Q: Which surface of the target, a lysozyme from Pseudomonadota, does this antibody Fv cover?

Target: MSESIRIATPLTKLSEGLRLRSYVCPAGKLTIGYGHTGYDVTPGLTITQERADALLEADLAKALAGVRKYVHVPLTAQQEAALVDFVFNLGAERLRTSTLLRLLNSGNYASVSTQLPRWVYGEVNGKAKRLPGLIVRRRANVAMWETRS

Starting design: VH: DVQLQESGPSLVKPSQTLSLTCSVTGDSITGSHGSWIRKFPGNRLEYMGYVFSEESTYYNPSLKSRISITRDTSKNQYYLDLNSVTTEDTATYYCANSFFEYWGQGTLVTVSA VL: DIVLTQSPATLSVTPGNSVSLSCRASQSVYFYLHWYQQKSHESPRLLIKYVDNLASGIPSRFRGRGRGTRFRLSINSVETEDFGMYFCQQSYNLPFTFGGGTKLEIK

Folding the sequences together gives this model.
């Protein structure tokens, strides 16, 4: 598949974790595999590892399409991978309306490293809270964005 | 500030089960992977596996039939069980978080008759 | 399993001089390559993540480079506190694997 999806996959897998039986995530959505949600997830559903991998590939492809739809400046494969994981985690609408996107599309690549750390909140018992898992994930996104390799 | 600390016996007899606890302070383990790594005499490190939930675990194939990694979110602890140990399981055992940013201090376990 | 081969096994250096440590992967790990320092009686300490990103609190004399299968860790002007073991680790595929280590010792 695309190079940016290959680069993003190990981070997304580790960050989402694997569940082979459907569960209700903190946001109230039926979830399975590596963070997959949708109408195809029903209570009690179980899947194989192979199916979880296929869902992840399809979901990352959807995230990539979102990145390419809204980012209008050139990206390296690593930069694109960082945003693919971001969109996978938070959704394309969050990218579309973000200060991050406005600054990036104006040519300010350096600002992405300062904007990504802002995206560390999740809902716990109805309240927004900084989540250690998201803090670590955004640091990995920044490292991925900044890598010169 | 997240801290991890291993605890358990320092001496285990061959054929017994090695059982270790990783106590985590400074944050909840819910939503995180807990990993176990061991370091053999001679400085070889081996990744043993992780737990994310009761249905989301990974075990190194080299250990799959002997290893179990579990957690208790109410106690904020991870657990390692390694069955049927031999002297070759003598090592320092570490727990660590998902991205290995935080490691416990390690605990030496000697397997000896 | 992805095998990481570190060389040299031991590197003797006089403080103030610079060194470079090698890590080679048996297949591409892209940039999913990390470096750890471990001193006697301590747990491993993350030095560099994703090839070339210094971990928090790590001095700028440490530098990483590489991509794919070949990686290096450099230490400019080695200080006495830098002596110890250095390990590379890949996080591209499970099981995660570590290199055999390089011992950095005083000459």
């Amino acid at each position: 598949m695309s190079e940016s999806i290959r680069i993003a996959t190990p981070l997304t897998k580790l960050s989402e974790g694997l569940r082979l039986r459907s569960y209700v995530c903190p946001a109230g959505k039926l979830t399975i595999g590596y963070g997959h949600t949708g109408y195809d997830v029903t209570p009690g559903l179980t899947i194989t590892q192979e199916r979880a991998d296929a869902l992840l590939e399809a979901d990352l492809a959807k995230a990539l399409a979102g990145v390419r739809k809204y980012v209008h400046v050139p990206l390296t494969a690593q930069q694109e991978a960082a945003l693919v994981d971001f969109v996978f985690n938070l959704g394309a609408e969050r990218l579309r309306t973000s200060t991050l996107l406005r600054l990036l599309n104006s040519g300010n690549y350096a600002s992405v490293s300062t904007q990504l750390p802002r995206w560390v909140y999740g809902e716990v018992n109805g309240k927004a809270k900084r989540l250690p898992g998201l803090i670590v994930r955004r640091r990995a996104n920044v490292a991925m964005w900044e890598t010169r390799s | 500030d997240v801290q991890l600390q291993e605890s358990g016996p320092s001496l285990v007899k061959p054929s017994q089960t090695l059982s270790l606890t990783c106590s985590v302070t400074g944050d909840s383990i819910t939503g995180s992977h807990g990993s176990w790594i061991r370091k053999f005499p001679g400085n070889r490190l081996e990744y043993m596996g992780y737990v994310f939930s009761e249905e989301s675990t990974y075990y190194n194939p080299s250990l799959k039939s002997r290893i179990s990694i579990t957690r208790d979110t109410s106690k904020n602890q991870y657990y390692l069980d390694l069955n049927s140990v031999t002297t070759e399981d003598t090592a320092t055992y570490y727990c660590a978080n998902s991205f290995f940013e935080y490691w416990g201090q390690g605990t030496l376990v000697t397997v000896s008759a | 399993d992805i095998v990481l081969t570190q060389s040299p096994a031991t590197l003797s250096v006089t403080p103030g001089n610079s060194v470079s440590l090698s890590c080679r992967a048996s297949q591409s790990v892209y940039f999913y390559l990390h470096w750890y320092q471990q001193k006697s009686h301590e747990s491993p300490r993350l030095l560099i993540k994703y090839v070339d990103n210094l971990a928090s609190g790590i001095p700028s004399r440490f530098r990483g480079r590489g991509r794919g299968t070949r990686f290096r860790l450099s230490i400019n002007s080695v200080e006495t506190e830098d002596f110890g073991m250095y390990f590379c680790q890949q996080s591209y595929n499970l099981p995660f694997t570590f290199g055999g280590g390089t011992k950095l010792e005083i000459k």

A: A mostly helical patch, built mainly from target residues E3 to R19 and P132 to S149. All structures and binding effects here are computed, not measured. Binder residues are marked heavy or light and numbered sequentially along each chain.

Q: Is binding gained or reduced with heavy S56V, S98N, F99Q and E101F together?

A: Greatly reduced, the prediction says. In the starting CDR-H3, heavy F99 rests against target L11, L14 and V136, and heavy E101 forms a salt bridge with target R139. Losing that hydrophobic ring and that charge could both hurt, but the mutant has no reliable pose, and no single substitution can be blamed.

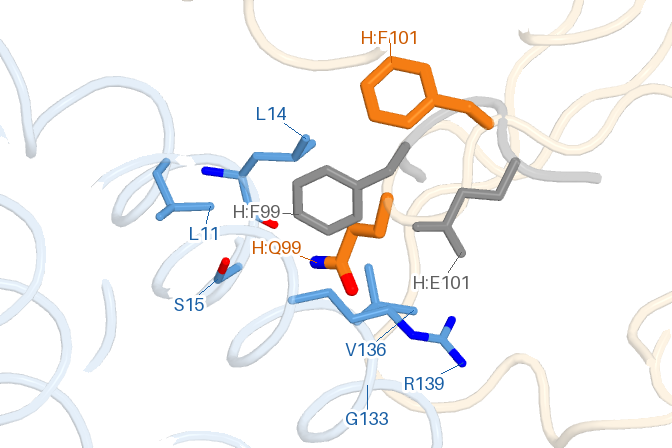
Heavy F99Q and E101F overlaid on the earlier pose near target L11, L14, V136 and R139, with old side chains gray, new ones orange and target residues blue. Dashes in these pictures mark polar contacts in a single prediction; only those that persist from model to model count as bonds in the text.

Q: How does light Y32R alter the interaction?

A: The modelled interaction is sharply diminished. Light Y32, in CDR-L1, lies against target I7 and P10 and hydrogen-bonds to the backbone of target I7 and L11. A flexible, charged arginine probably cannot reproduce that fit.

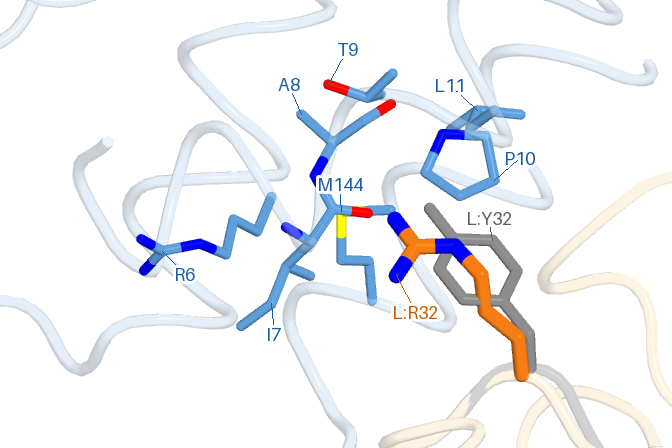
Light Y32R overlaid on the earlier pose near target I7, P10 and L11.

Q: Is heavy S98L tolerated without loss of affinity?

A: Yes, predicted affinity even improves, making this the current lead. The CDR-H3 serine only grazes target L14, whereas leucine packs against it, plausibly burying more hydrophobic surface. Light F96 also gains contact with target L14, while heavy H33 stops packing there.

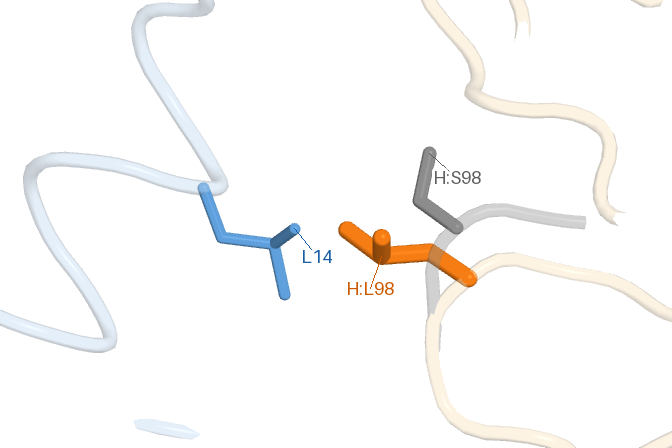
Heavy S98L beside target L14.

Q: Where does light Y32R, made on this new background, stand against the current lead?

A: Far behind in predicted binding, again without a dependable pose. Here the tyrosine also packs against target L11, and arginine still seems a poor replacement.

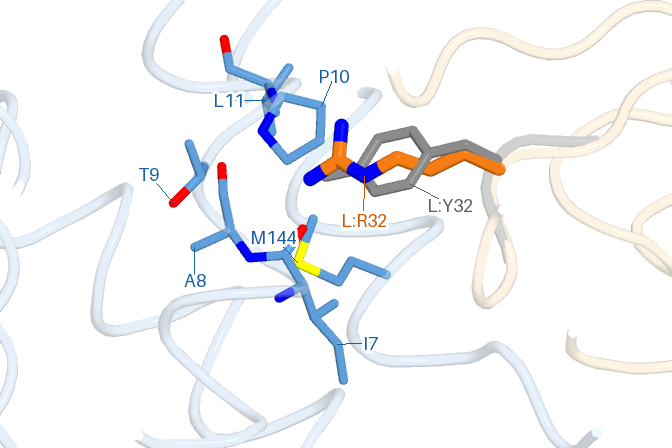
Light Y32R overlaid on the earlier pose near target I7, P10 and L11.

Q: Does light F31Q lose or gain affinity?

A: It is predicted to lose a great deal. This CDR-L1 phenylalanine sits against target I7, M144 and T147, a largely nonpolar patch that probably suits a polar amide badly.

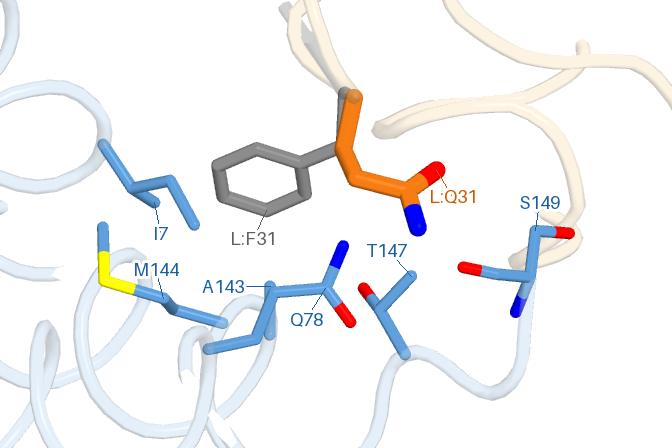
Light F31Q overlaid on the earlier pose near target I7, M144 and T147.

Q: In brief, what is the binding consequence of light Y32F?

A: A steep predicted decline. Phenylalanine keeps the ring but lacks the hydroxyl, suggesting that the hydrogen bonds to the backbone of target I7 and L11 matter, though the mutant's pose is uncertain.

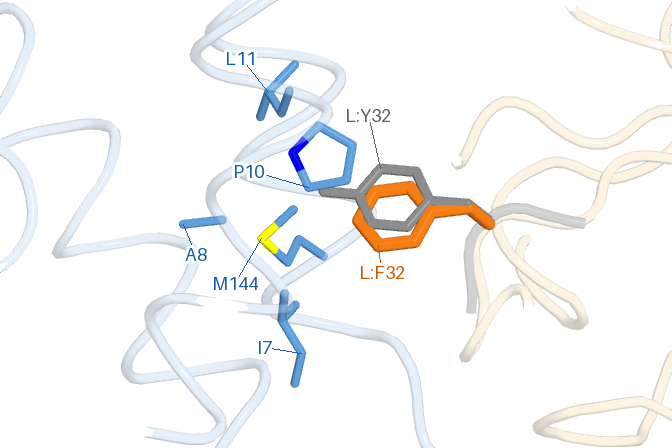
Light Y32F beside target I7, P10 and L11.

Q: Is binding gained or reduced with light Y30R?

A: Predicted binding is much reduced. This CDR-L1 tyrosine covers target E3, R6 and I7. Arginine might pair with the glutamate, but it sacrifices the ring and could be repelled by target R6. No trustworthy pose settles this.

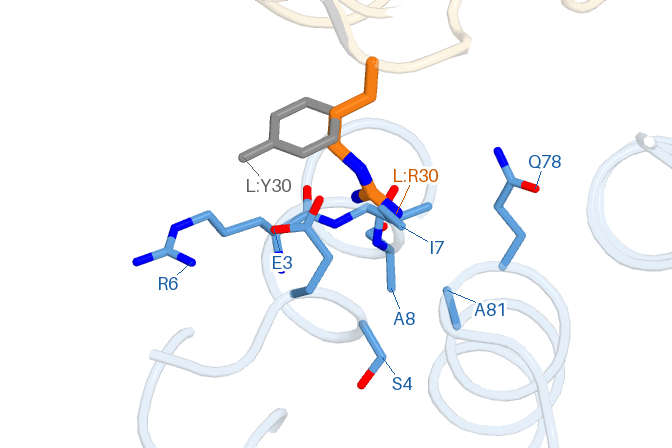
Light Y30R overlaid on the earlier pose near target E3, R6 and I7.

Q: What does heavy H33W do to the interaction?

A: It greatly diminishes it in the model. Heavy H33, in CDR-H1, hydrogen-bonds to the backbone of target L14, and tryptophan may be too bulky to fit there.

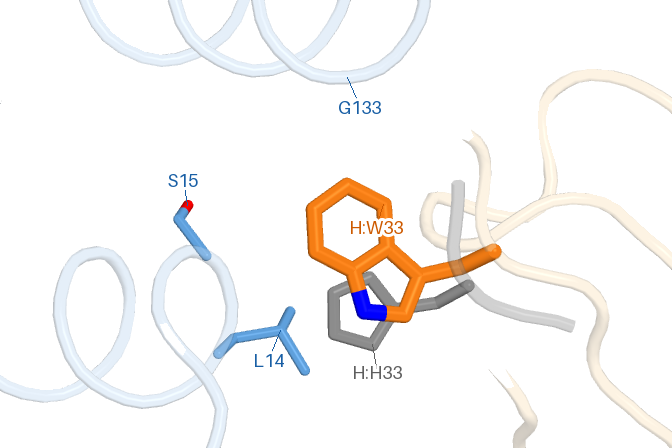
Heavy H33W beside target L14, S15 and G133.

Q: Is heavy S32L tolerated?

A: Yes, and computed affinity improves greatly, so it joins heavy S98L in the current lead. The CDR-H1 serine merely brushes target P132 and G133. Leucine reaches the proline ring, probably adding useful hydrophobic contact. Elsewhere, light F31 picks up target Q78.

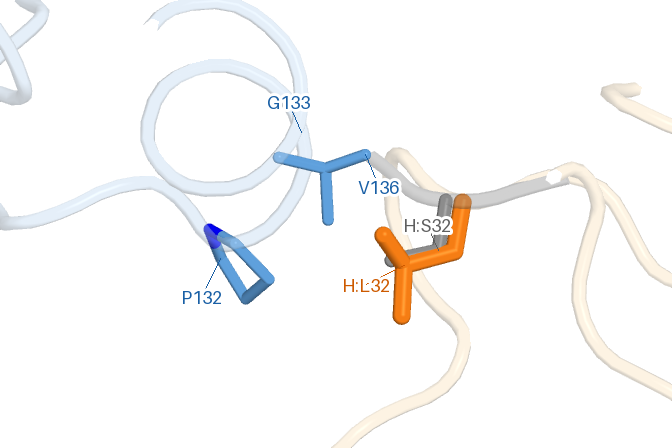
Heavy S32L beside target P132, G133 and V136.

Q: Where does heavy H33Y stand relative to the current lead?

A: Far behind, by prediction, with no well-defined pose. Like tryptophan, tyrosine may crowd the spot where histidine meets the backbone of target L14.

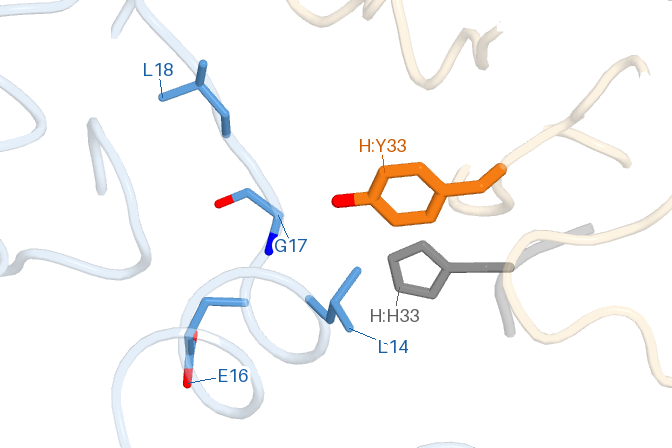
Heavy H33Y beside target L14, E16 and G17.

Q: Does heavy E54D lose or gain affinity?

A: It is expected to lose heavily. This CDR-H2 glutamate has no persistent contact with the target, and aspartate keeps its charge, so the contacts do not explain the result.

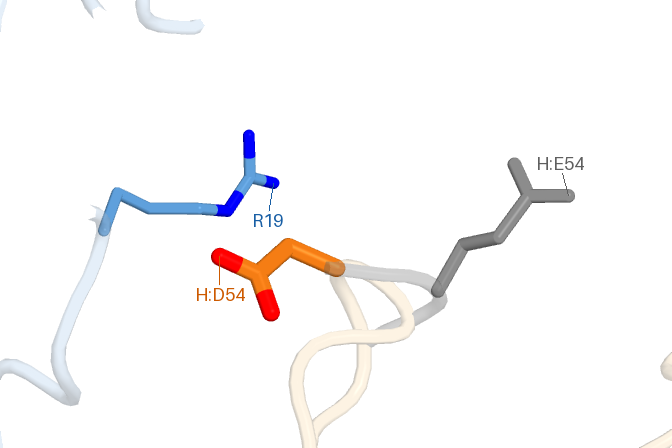
Heavy E54D overlaid on the earlier pose near target R19.

Q: Briefly, what follows from combining heavy S56N with light V51A, D52S and N53V?

A: A predicted improvement, and all four enter the current lead. In CDR-H2, heavy N56 touches target G17, replacing serine's hydrogen bond to the backbone of target L18.

In CDR-L2, light A51 stays marginal, like the valine before it. Light S52 gives up aspartate's bonds to target S149, keeps the one to the target R148 backbone and adds one to target T147. Light V53 loses asparagine's bond to that threonine but packs across target A143, E146 and T147.

Elsewhere, light G66 and R67 now hydrogen-bond to target S149, and heavy F99 replaces light Y50 against target A140. The light loop may fit the helix end better, but no substitution can be credited alone.

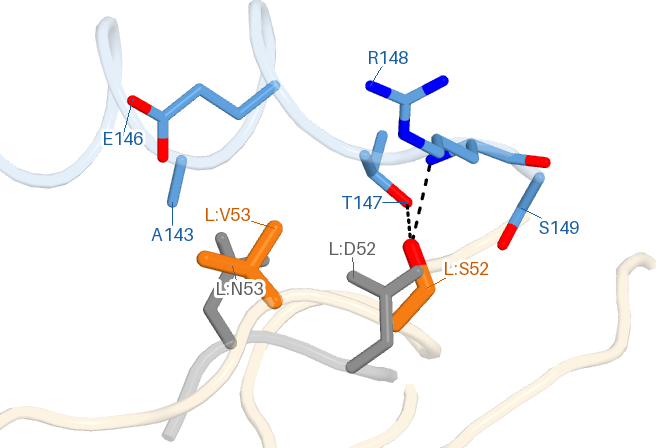
Light D52S and N53V beside target A143, E146, T147, R148 and S149.

Q: Is binding gained or reduced with light F31R?

A: Strongly reduced, as modelled. The phenylalanine touches target I7, Q78, M144 and T147. Like glutamine, arginine yields no credible pose, consistent with this patch preferring a nonpolar partner.

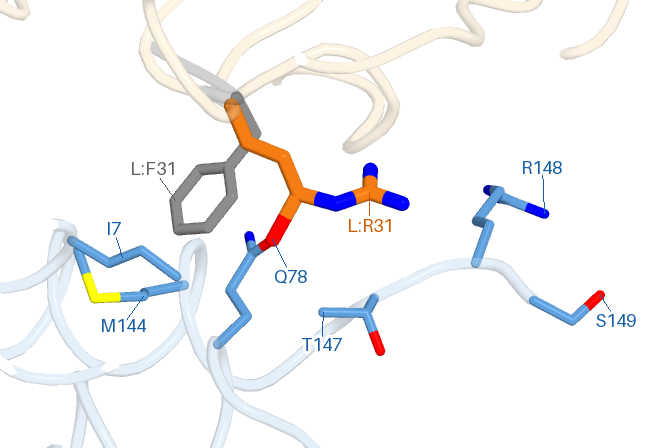
Light F31R beside target I7, Q78, M144 and T147.

Q: How does light V53Y alter the interaction?

A: The predicted interaction is much diminished. Tyrosine still touches target A143 and E146 and adds a hydrogen bond to the latter, but loses target T147. Light Y50 and S52 lose their bonds to that threonine too, and heavy E55 loses its salt bridge to target R19. The large ring may shift the binder, at a cost that a new backbone bond between heavy G31 and target G133 does not repay.

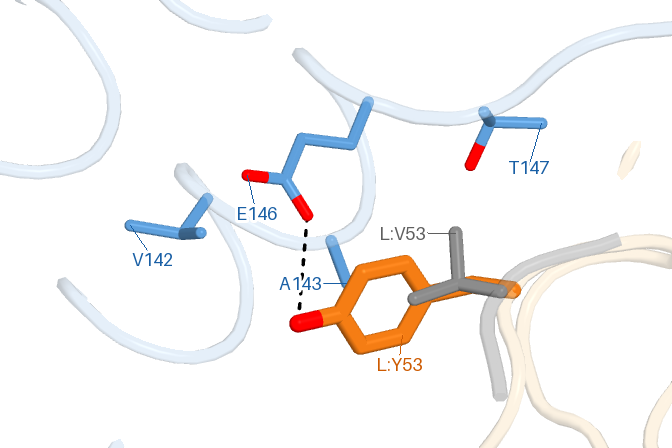
Light V53Y beside target A143, E146 and T147.

Q: Is light F96P tolerated without loss of affinity?

A: Yes, with predicted affinity about unchanged, so the current lead stays. Proline gives up this CDR-L3 ring's contact with target L14, and light K49 leaves target A143. In possible compensation, heavy F99 reaches target L14, while heavy E55 and N56 gain hydrogen bonds to target R19 and E16, respectively.

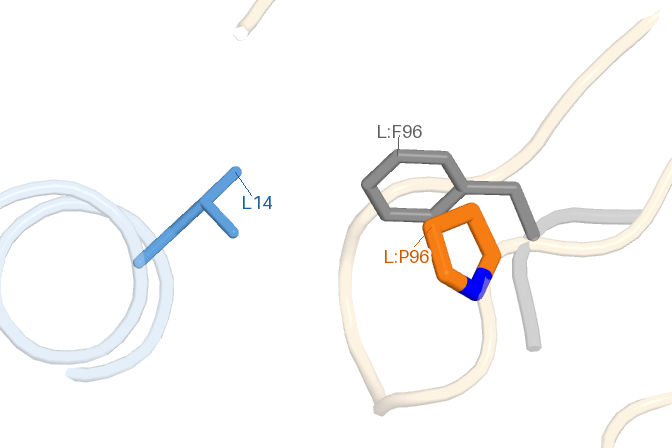
Light F96P beside target L14.

Q: Where does heavy H33Y stand when made on the current lead?

A: Far behind again in predicted binding. Tyrosine keeps the backbone bond to target L14 and adds packing there. However, heavy E101 loses its salt bridge to target R139, and light Y32 and Y50 lose hydrogen bonds to target L11 and T147, respectively. Accommodating the larger ring apparently disturbs distant contacts.

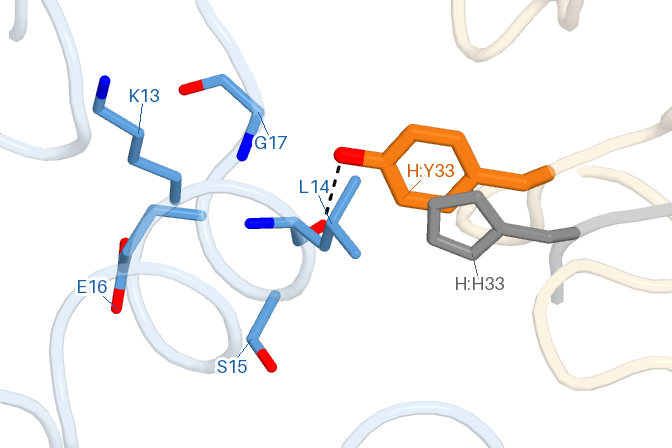
Heavy H33Y beside target K13, L14 and S15.

Q: Does light F31I lose or gain affinity?

A: It gains predicted affinity and becomes the current lead. Isoleucine keeps the contacts with target I7, M144 and T147 but releases target Q78, which now hydrogen-bonds to light R67. Light Y30 also gains contact with target E3. Given the glutamine and arginine results, this position seems to need hydrophobicity but not a ring.

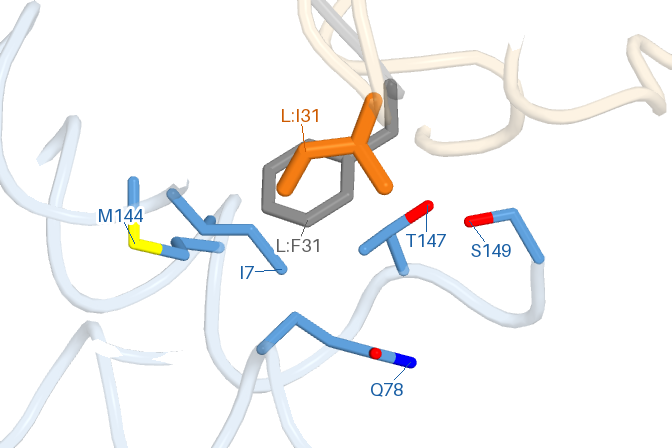
Light F31I beside target I7, Q78, M144 and T147.

Q: Which design is best overall?

A: The one carrying heavy S32L, S56N and S98L with light F31I, V51A, D52S and N53V. It is predicted to bind far better than the start, with a confidently modelled interface.

Final design: VH: DVQLQESGPSLVKPSQTLSLTCSVTGDSITGLHGSWIRKFPGNRLEYMGYVFSEENTYYNPSLKSRISITRDTSKNQYYLDLNSVTTEDTATYYCANLFFEYWGQGTLVTVSA VL: DIVLTQSPATLSVTPGNSVSLSCRASQSVYIYLHWYQQKSHESPRLLIKYASVLASGIPSRFRGRGRGTRFRLSINSVETEDFGMYFCQQSYNLPFTFGGGTKLEIK

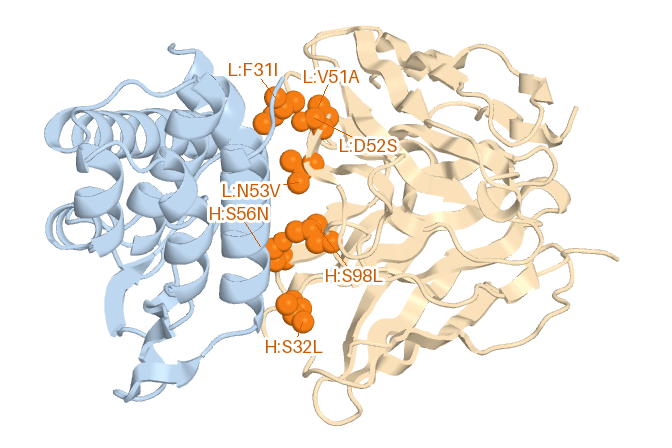
The final complex, with the target pale blue, the binder pale orange and side chains that differ from the start as orange spheres.

Q: What does this target want from a binder?

A: The predictions favor aliphatic side chains on its nonpolar patches: heavy L98 on target L14, heavy L32 on target P132, and light I31 on target I7 and M144. They favor keeping light Y32 and heavy H33 for hydrogen bonds to the target backbone, and light Y30 for packing. Hydrophobic heavy F99, acidic heavy E101, and compact light S52 and V53 also look useful, though the evidence comes largely from combined substitutions. Light F96 appears more dispensable.

They disfavor polar or charged residues at light 31, arginine at light 30 or 32, removing the light Y32 hydroxyl, and larger rings at heavy 33 or light 53. Shortening heavy E54 is also disfavored, for reasons the contacts do not reveal.